# Designing a minibinder against a Pseudomonas XRE family regulator

A lone histidine sits among the leucines and isoleucines of a target helix, next to a strand whose backbone is open for pairing. This is the site on our target, an XRE family transcriptional regulator from Pseudomonas. All structures and binding effects here are computed, and none has been measured.

Target sequence: MQNTPVLLIQAVDKIRVEAGITHGTEAVIEAIRQEFNLSYEEIAAIGKVSIAGLGRWRKNNYGEHPRFAVLLEWAKAKISGEGDQTPSPAQAVRSISIGEIESHLKTALKKLLGENAVQAVKISELKPSESGELEMILRVV

Starting binder, 64 residues: DTKVAKNENIEVEVEFKGGELTIYIHVKNLPPYPSEEYLYYLLKQITELVVKAVKELIEDIRNN

The predicted pose of the binder on its target:
């Protein structure tokens, strides 16, 4: 039995695009958050936008059509039931950005060891499992 | 030449061998669809544990 995302359907039906601007963006974002139990951070990742950019779409209730279209197409796929594409745990971990993990640790280790002691932090292995475990191996160069 | 730091959900092992520093991280109890907020929480916790383990390892090396 499928749960019908009534709020999302209503929000998408109210979307208007005028002169390259999409209007009604707030209701879409809030419906996604409520009906799919996703954080704003998760929604921003789906829409390929910064959390600050998502915030502007929420506050202003509009955004540039090509940029918002990424999230809108995801929403339309969920309405049709074709794309039950909630990321698996492995995909979710990878979507945080391997580069972001490497950069955060590099910065912390440079502060601890000195700027010249750390050239890079590189993830050499990433092994998620269906049992809710994740193993990572990183090398500090 | 190793140090371990851990909390309820994360175990970090740091190894210094052959002039190289290698970091092993084991995360447990990862929810199937973790929020981005939860993933940033994990990153913060991992970073704190890595720093702790590396600091202890360096002090052990310098004291030996």
């Amino acid at each position: 039995m499928q749960n019908t995302p009534v709020l999302l359907i209503q929000a998408v039906d109210k979307i208007r695009v005028e002169a390259g601007i999409t209007h009604g963006t707030e209701a879409v974002i809030e419906a996604i958050r409520q009906e799919f139990n996703l954080s704003y951070e998760e929604i921003a990742a789906i829409g390929k936008v910064s959390i600050a950019g998502l915030g502007r779409w929420r506050k202003n209730n509009y955004g540039e059509h090509p940029r918002f279209a990424v999230l809108l197409e995801w929403a339309k796929a969920k309405i049709s039931g074709e794309g039950d594409q909630t990321p698996s745990p492995a995909q979710a971990v990878r979507s945080i950005s391997i580069g972001e993990i490497e950069s955060h640790l590099k910065t912390a280790l440079k502060k601890l060891l000195g700027e010249n002691a750390v050239q890079a932090v590189k993830i050499s292995e990433l092994k998620p499992s269906e049992s809710g475990e994740l193993e990572m191996i990183l090398r500090v160069v | 030449d190793t140090k371990v730091a851990k909390n309820e959900n994360i175990e970090v092992e740091v190894e210094f061998k052959g002039g190289e520093l290698t970091i092993y991280i084991h995360v447990k109890n990862l929810p199937p669809y973790p929020s981005e907020e939860y993933l940033y929480y994990l990153l913060k916790q991992i970073t704190e544990l890595v720093v702790k383990a590396v600091k202890e390892l360096i002090e052990d090396i310098r004291n030996n």

The binder's third strand pairs with target residues G132 to V140, while its helix lies along the target helix bearing H104. Each design makes two swaps in the working design, the best one so far. Swapped residues are always the binder's, and the residues they contact are the target's.

## L43->H + I46->A

In the binder helix, L43 rests against I101 and H104, while I46 grazes M136. With these swaps installed, the binder is predicted to be inferior, so the start remains the working design.

H43 lies against S97, E100 and I101, and A46 has no lasting contact. Both swaps remove hydrophobic bulk, which probably weakens the helix packing.

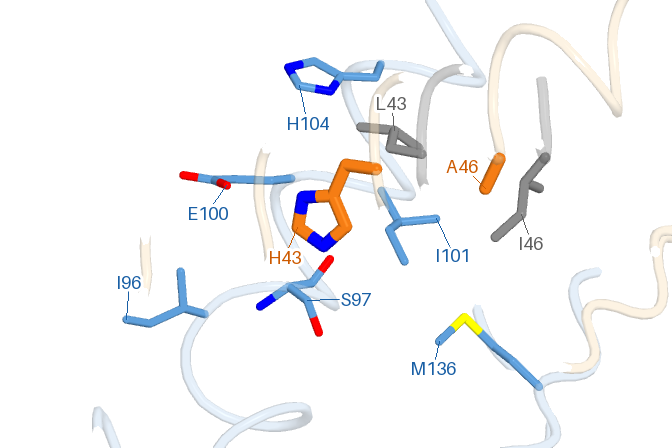
L43->H + I46->A near target I101, H104 and M136, with old side chains gray, new ones orange and target residues blue. Only one of the repeated predictions is pictured each time, with dashes for its possible hydrogen bonds; the discussion ignores those that don't recur across predictions.

## V50->E + K55->E

Further along the helix, V50 touches L105 and K55 touches L112. Binding is expected to decrease, and the pair is dropped.

E50 reaches L105 and L109 and E55 keeps L112, but binder V54 loses L109. Carboxylates are costly to bury among leucines, a likely reason for the loss.

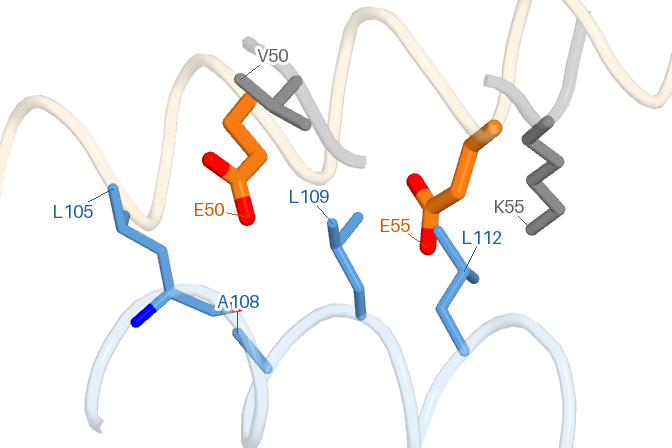
V50->E + K55->E beside target L105, L109 and L112.

## T22->W + V51->M

Strand residue T22 brushes I137 and L138, and helix residue V51 brushes A108 and L112. If these swaps go ahead, the working design is roughly matched in the model, and it stays.

W22 covers I137 and R139, and M51 settles against A108, L109 and L112. Binder Y40 loses its hydrogen bond to E100, perhaps offsetting the added packing.

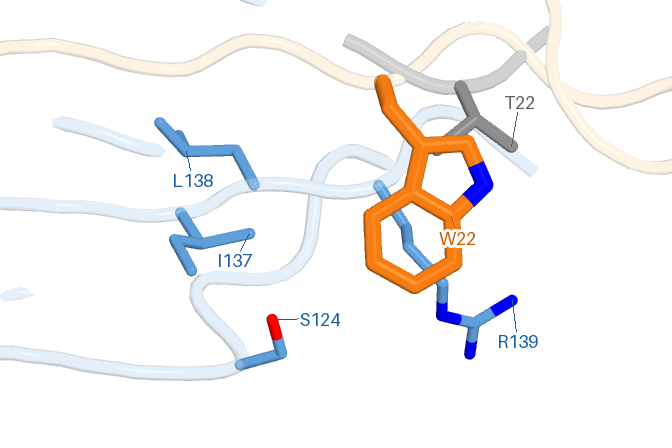
T22->W with target I137, L138 and R139.

## L21->R + L39->W

L21 pairs backbones with V140 and leans on it, while L39 in the helix touches I96. The predicted affinity exceeds that of the working design, and both swaps carry forward.

R21 keeps the V140 contacts and adds a hydrogen bond to the backbone of A117. W39 spreads over I96 and S97. Either the polar anchor or the broader ring could be responsible.

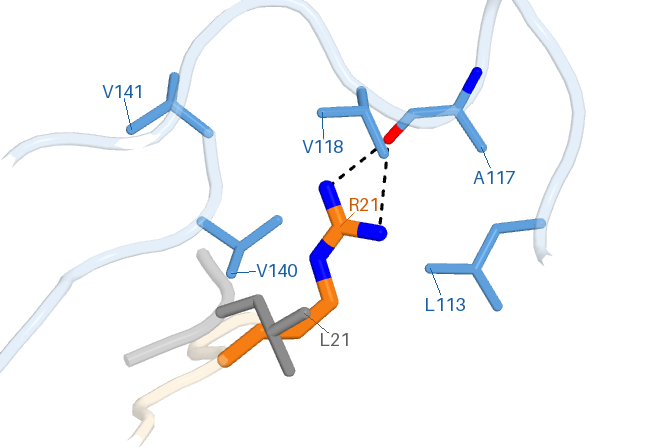
L21->R with target A117, V118 and V140.

## R21->L + Y33->E

R21 links A117 and V140, whereas loop residue Y33 has no regular partner. This version is modelled as a poorer binder and is set aside.

L21 holds V140 but cannot donate a side-chain hydrogen bond to A117, and E33 only skims P87. That suggests the arginine matters, although the loop swap may contribute.

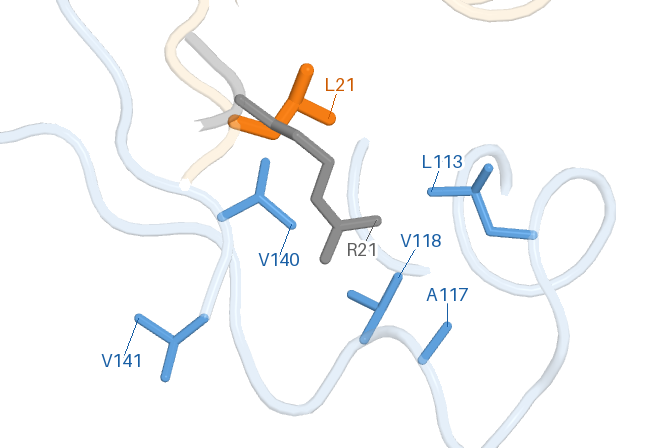
R21->L near target A117 and V140.

## N29->Y + T47->V

Loop residue N29 makes a backbone hydrogen bond to G132, and helix residue T47 touches L105. Expected binding falls far below the working design, which is kept.

The model cannot place this binder reliably, so there are no new contacts to read. Asparagine often supports tight turns, and T47 hydrogen bonds to H104 in the starting design, but either explanation is a guess.

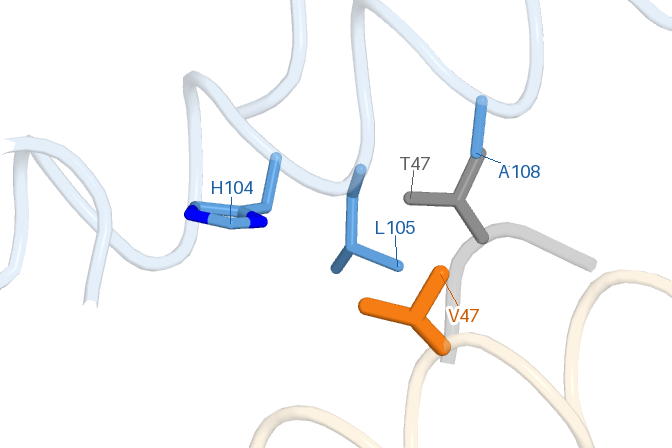
T47->V beside target H104, L105 and A108.

## R21->T + I46->V

R21 bonds to the A117 backbone, and I46 sits at the edge of M136. If both are swapped, the working design is predicted to remain the better binder.

T21 retains V140 without reaching A117, and V46 slips out of steady contact. Shorter side chains plausibly give up useful reach at either position.

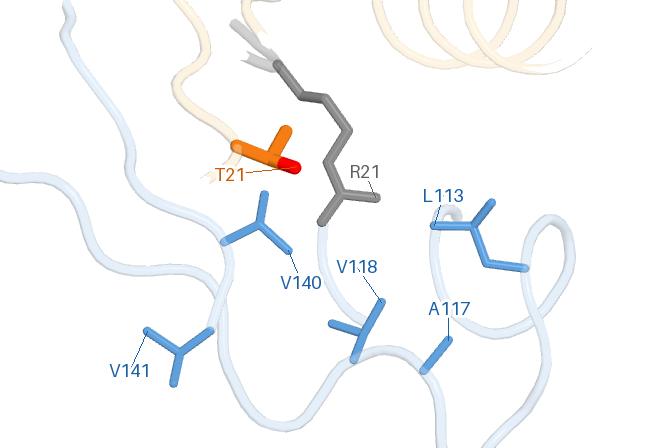
R21->T with target A117 and V140.

## V27->I + Y33->N

V27 pairs its backbone with L134, and Y33 has no settled contact. The computed affinity about equals that of the working design, so neither swap is adopted.

I27 adds side-chain contact with L134, while N33 just grazes E73. Both positions appear to tolerate these changes.

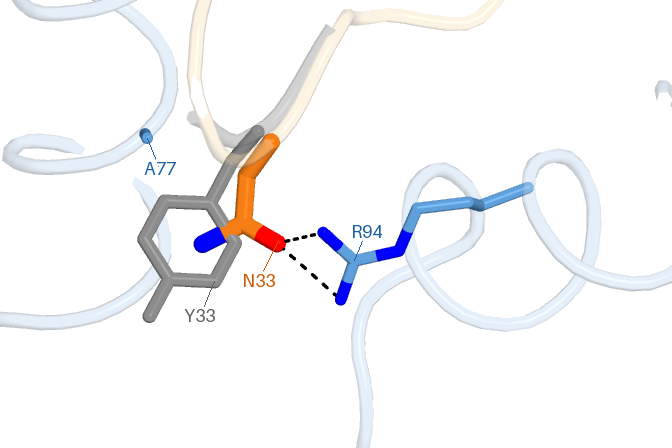
Y33->N near target A77 and R94, with the old binder overlaid on the new pose.

## L30->A + V51->I

Loop residue L30 touches G132 and bonds to its backbone, while V51 lightly meets A108 and L112. With this pair installed, the model gives a weaker binder, which is discarded.

A30 keeps both G132 interactions and I51 sits more fully against A108 and L112, though binder L43 loses touch with E100. These contacts do not clearly explain the decline.

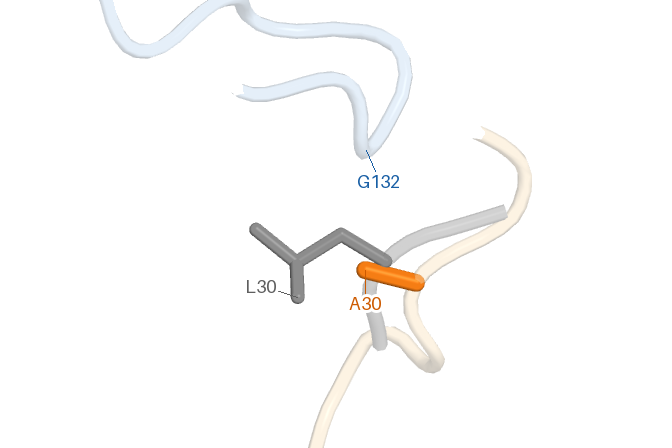
L30->A beside target G132, with the old binder overlaid on the new pose.

## L30->A + L43->F

L30 sits at G132, and L43 spans E100, I101 and H104. Binding is expected to drop, leaving the working design unchanged.

The binder shifts. A30 retains only its backbone bond, and F43 contacts I96 and I101, away from H104. Like histidine, this ring may fit less well than leucine, but the alanine is also a suspect, since both designs containing it lose ground.

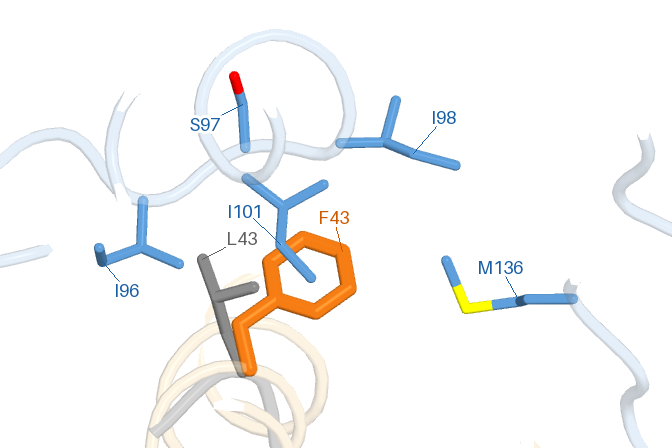
L43->F among target I96, I101 and M136, with the old binder overlaid on the new pose.

## I25->V + H26->W

On the pairing strand, I25 bonds to the M136 backbone and touches M136 and L138, while H26 lies over E133 and E135. The variant is predicted to roughly match the working design and is not taken up.

V25 loses L138 and W26 loses E135. The backbone bond to M136 survives, which may help make this modest trimming tolerable.

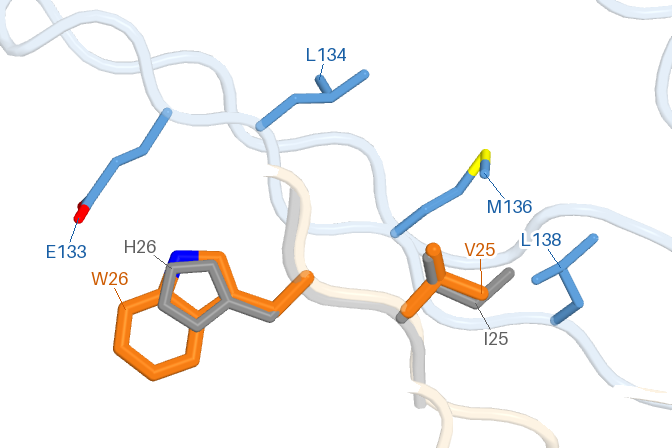
I25->V + H26->W along target E133, M136 and L138, with the old binder overlaid on the new pose.

## I23->K + P34->F

I23 pairs with L138 and nestles against L138 and V140, while loop residue P34 has no stable contact. The modelled affinity trails that of the working design, so both swaps are dropped.

The binder moves, K23 pairs with V140 instead, and binder N29 loses its bond to G132. F34 only brushes R94. A charge on the hydrophobic side of the strand may upset the pairing, and removing proline could loosen the loop.

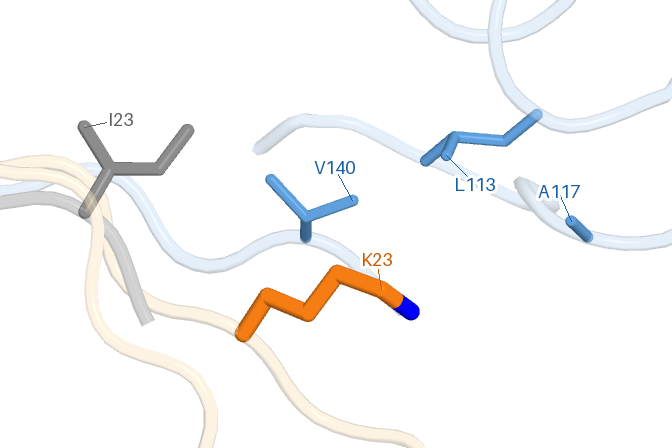
I23->K near target L113, A117 and V140, with the old binder overlaid on the new pose.

## K28->V + I46->N

K28 ends the strand in light contact with G132 and E133, and I46 skims M136. With these installed, the predicted binder is far inferior and goes no further.

No dependable binding arrangement emerges. Asparagine is polar and a poor helix former, so it might disturb the binder's own core. Every design replacing I46 has fared worse, though always with a second swap.

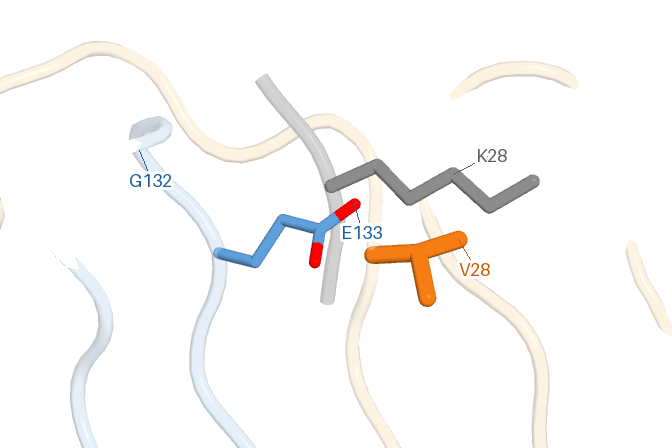
K28->V near target G132 and E133, with the variant overlaid on the earlier design's pose.

## R21->I + W39->E

R21 holds A117 and V140, and W39 covers I96 and S97. Binding is expected to weaken, so the arginine and tryptophan stay.

The binder repositions, and I21 lacks the A117 bond, as leucine and threonine do. E39 touches I96 and hydrogen bonds to S95, which apparently does not make up for what the two swaps remove.

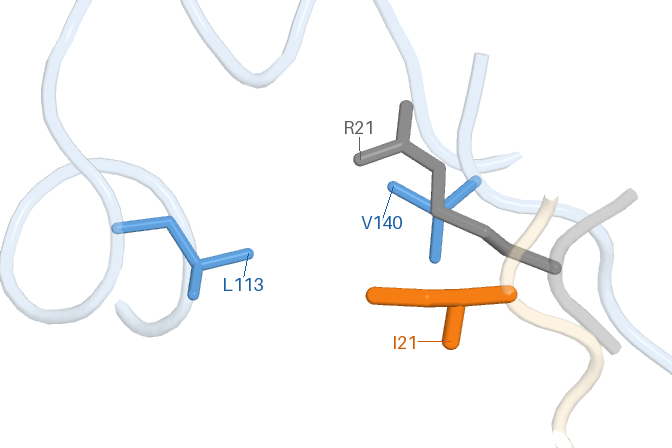
R21->I beside target L113 and V140, with the old binder overlaid on the new pose.

## L30->F + E36->R

L30 contacts G132, while helix residue E36 has no consistent partner. If these swaps go ahead, the working design is outperformed in the prediction, and this variant replaces it.

F30 keeps the backbone bond and fits against A92, E133 and L134. R36 forms a salt bridge with E100 and hydrogen bonds to the backbone of S95, as binder P34 now also does. Binder T47 and V50 lose L105, but aromatic packing and charge complementarity together probably outweigh that.

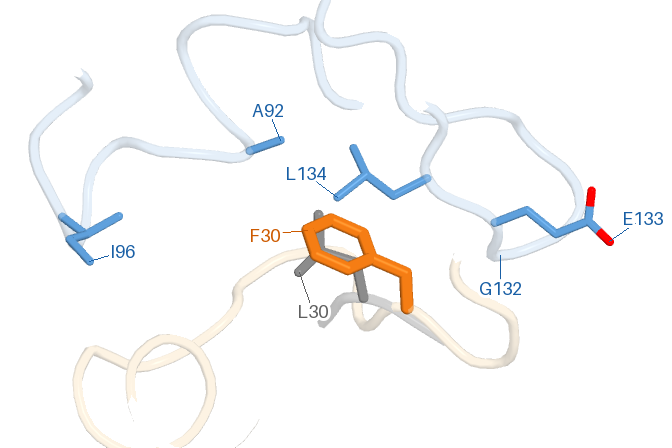
L30->F with target A92, E133 and L134.

## I25->A + F30->Y

I25 lies against M136 and L138, and F30 against A92, E133 and L134. The computed affinity falls short of the working design, which stands.

A25 keeps only its backbone bond. Y30 trades A92 for V93 and P128, the binder shifts, and its P34 and R36 lose their bonds to S95. Alanine may leave a gap that valine does not, or the added hydroxyl may displace the loop.

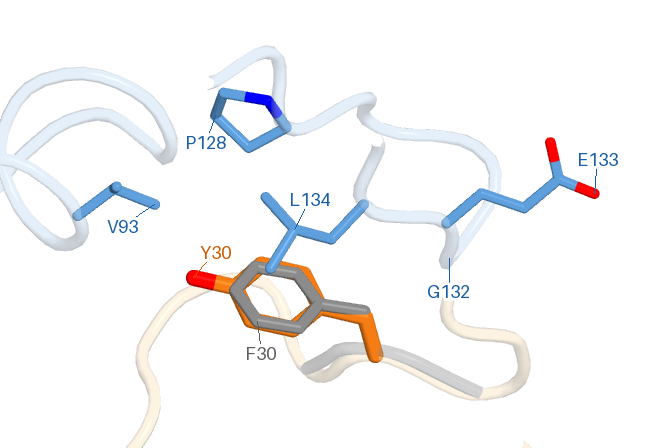
F30->Y among target V93, P128 and L134, with the old binder overlaid on the new pose.

## What this target wants

The best design carries L21->R + L30->F + E36->R + L39->W. It is predicted to bind far better than the start, with a confidently modelled interface.

Final sequence: DTKVAKNENIEVEVEFKGGERTIYIHVKNFPPYPSREYWYYLLKQITELVVKAVKELIEDIRNN

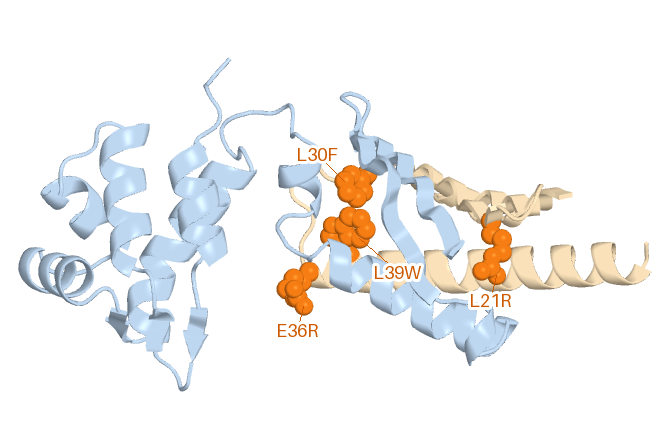
The final complex, with the target pale blue, the binder pale orange and side chains that differ from the start as orange spheres.

The predictions favor an intact strand pairing, with binder positions 21, 23, 25, 27, 29 and 30 bonded to the target backbone from V140 to G132. Positions 23, 25 and 27 suit branched hydrophobic side chains, and arginine at 21 adds a link to A117.

Near the other end, they favor binder F30 against target A92 and L134, W39 among V93, I96, I101 and L134, and R36 opposite E100. These gains come in pairs, so individual credit is uncertain. Along the helix, the best model keeps binder Y40 and T47 hydrogen bonded to E100 and H104, L43 against I101, and V54 and I58 at the L112 and L113 patch.

The same paired evidence argues against charges at binder positions 23 and 50, acids at 39 and 55, rings at 43, alanine at 25 or 30, and replacing R21 or I46. The steepest predicted losses come from N29->Y + T47->V and K28->V + I46->N. Extra packing at 22, 27 or 51 brings no predicted gain in the combinations tried.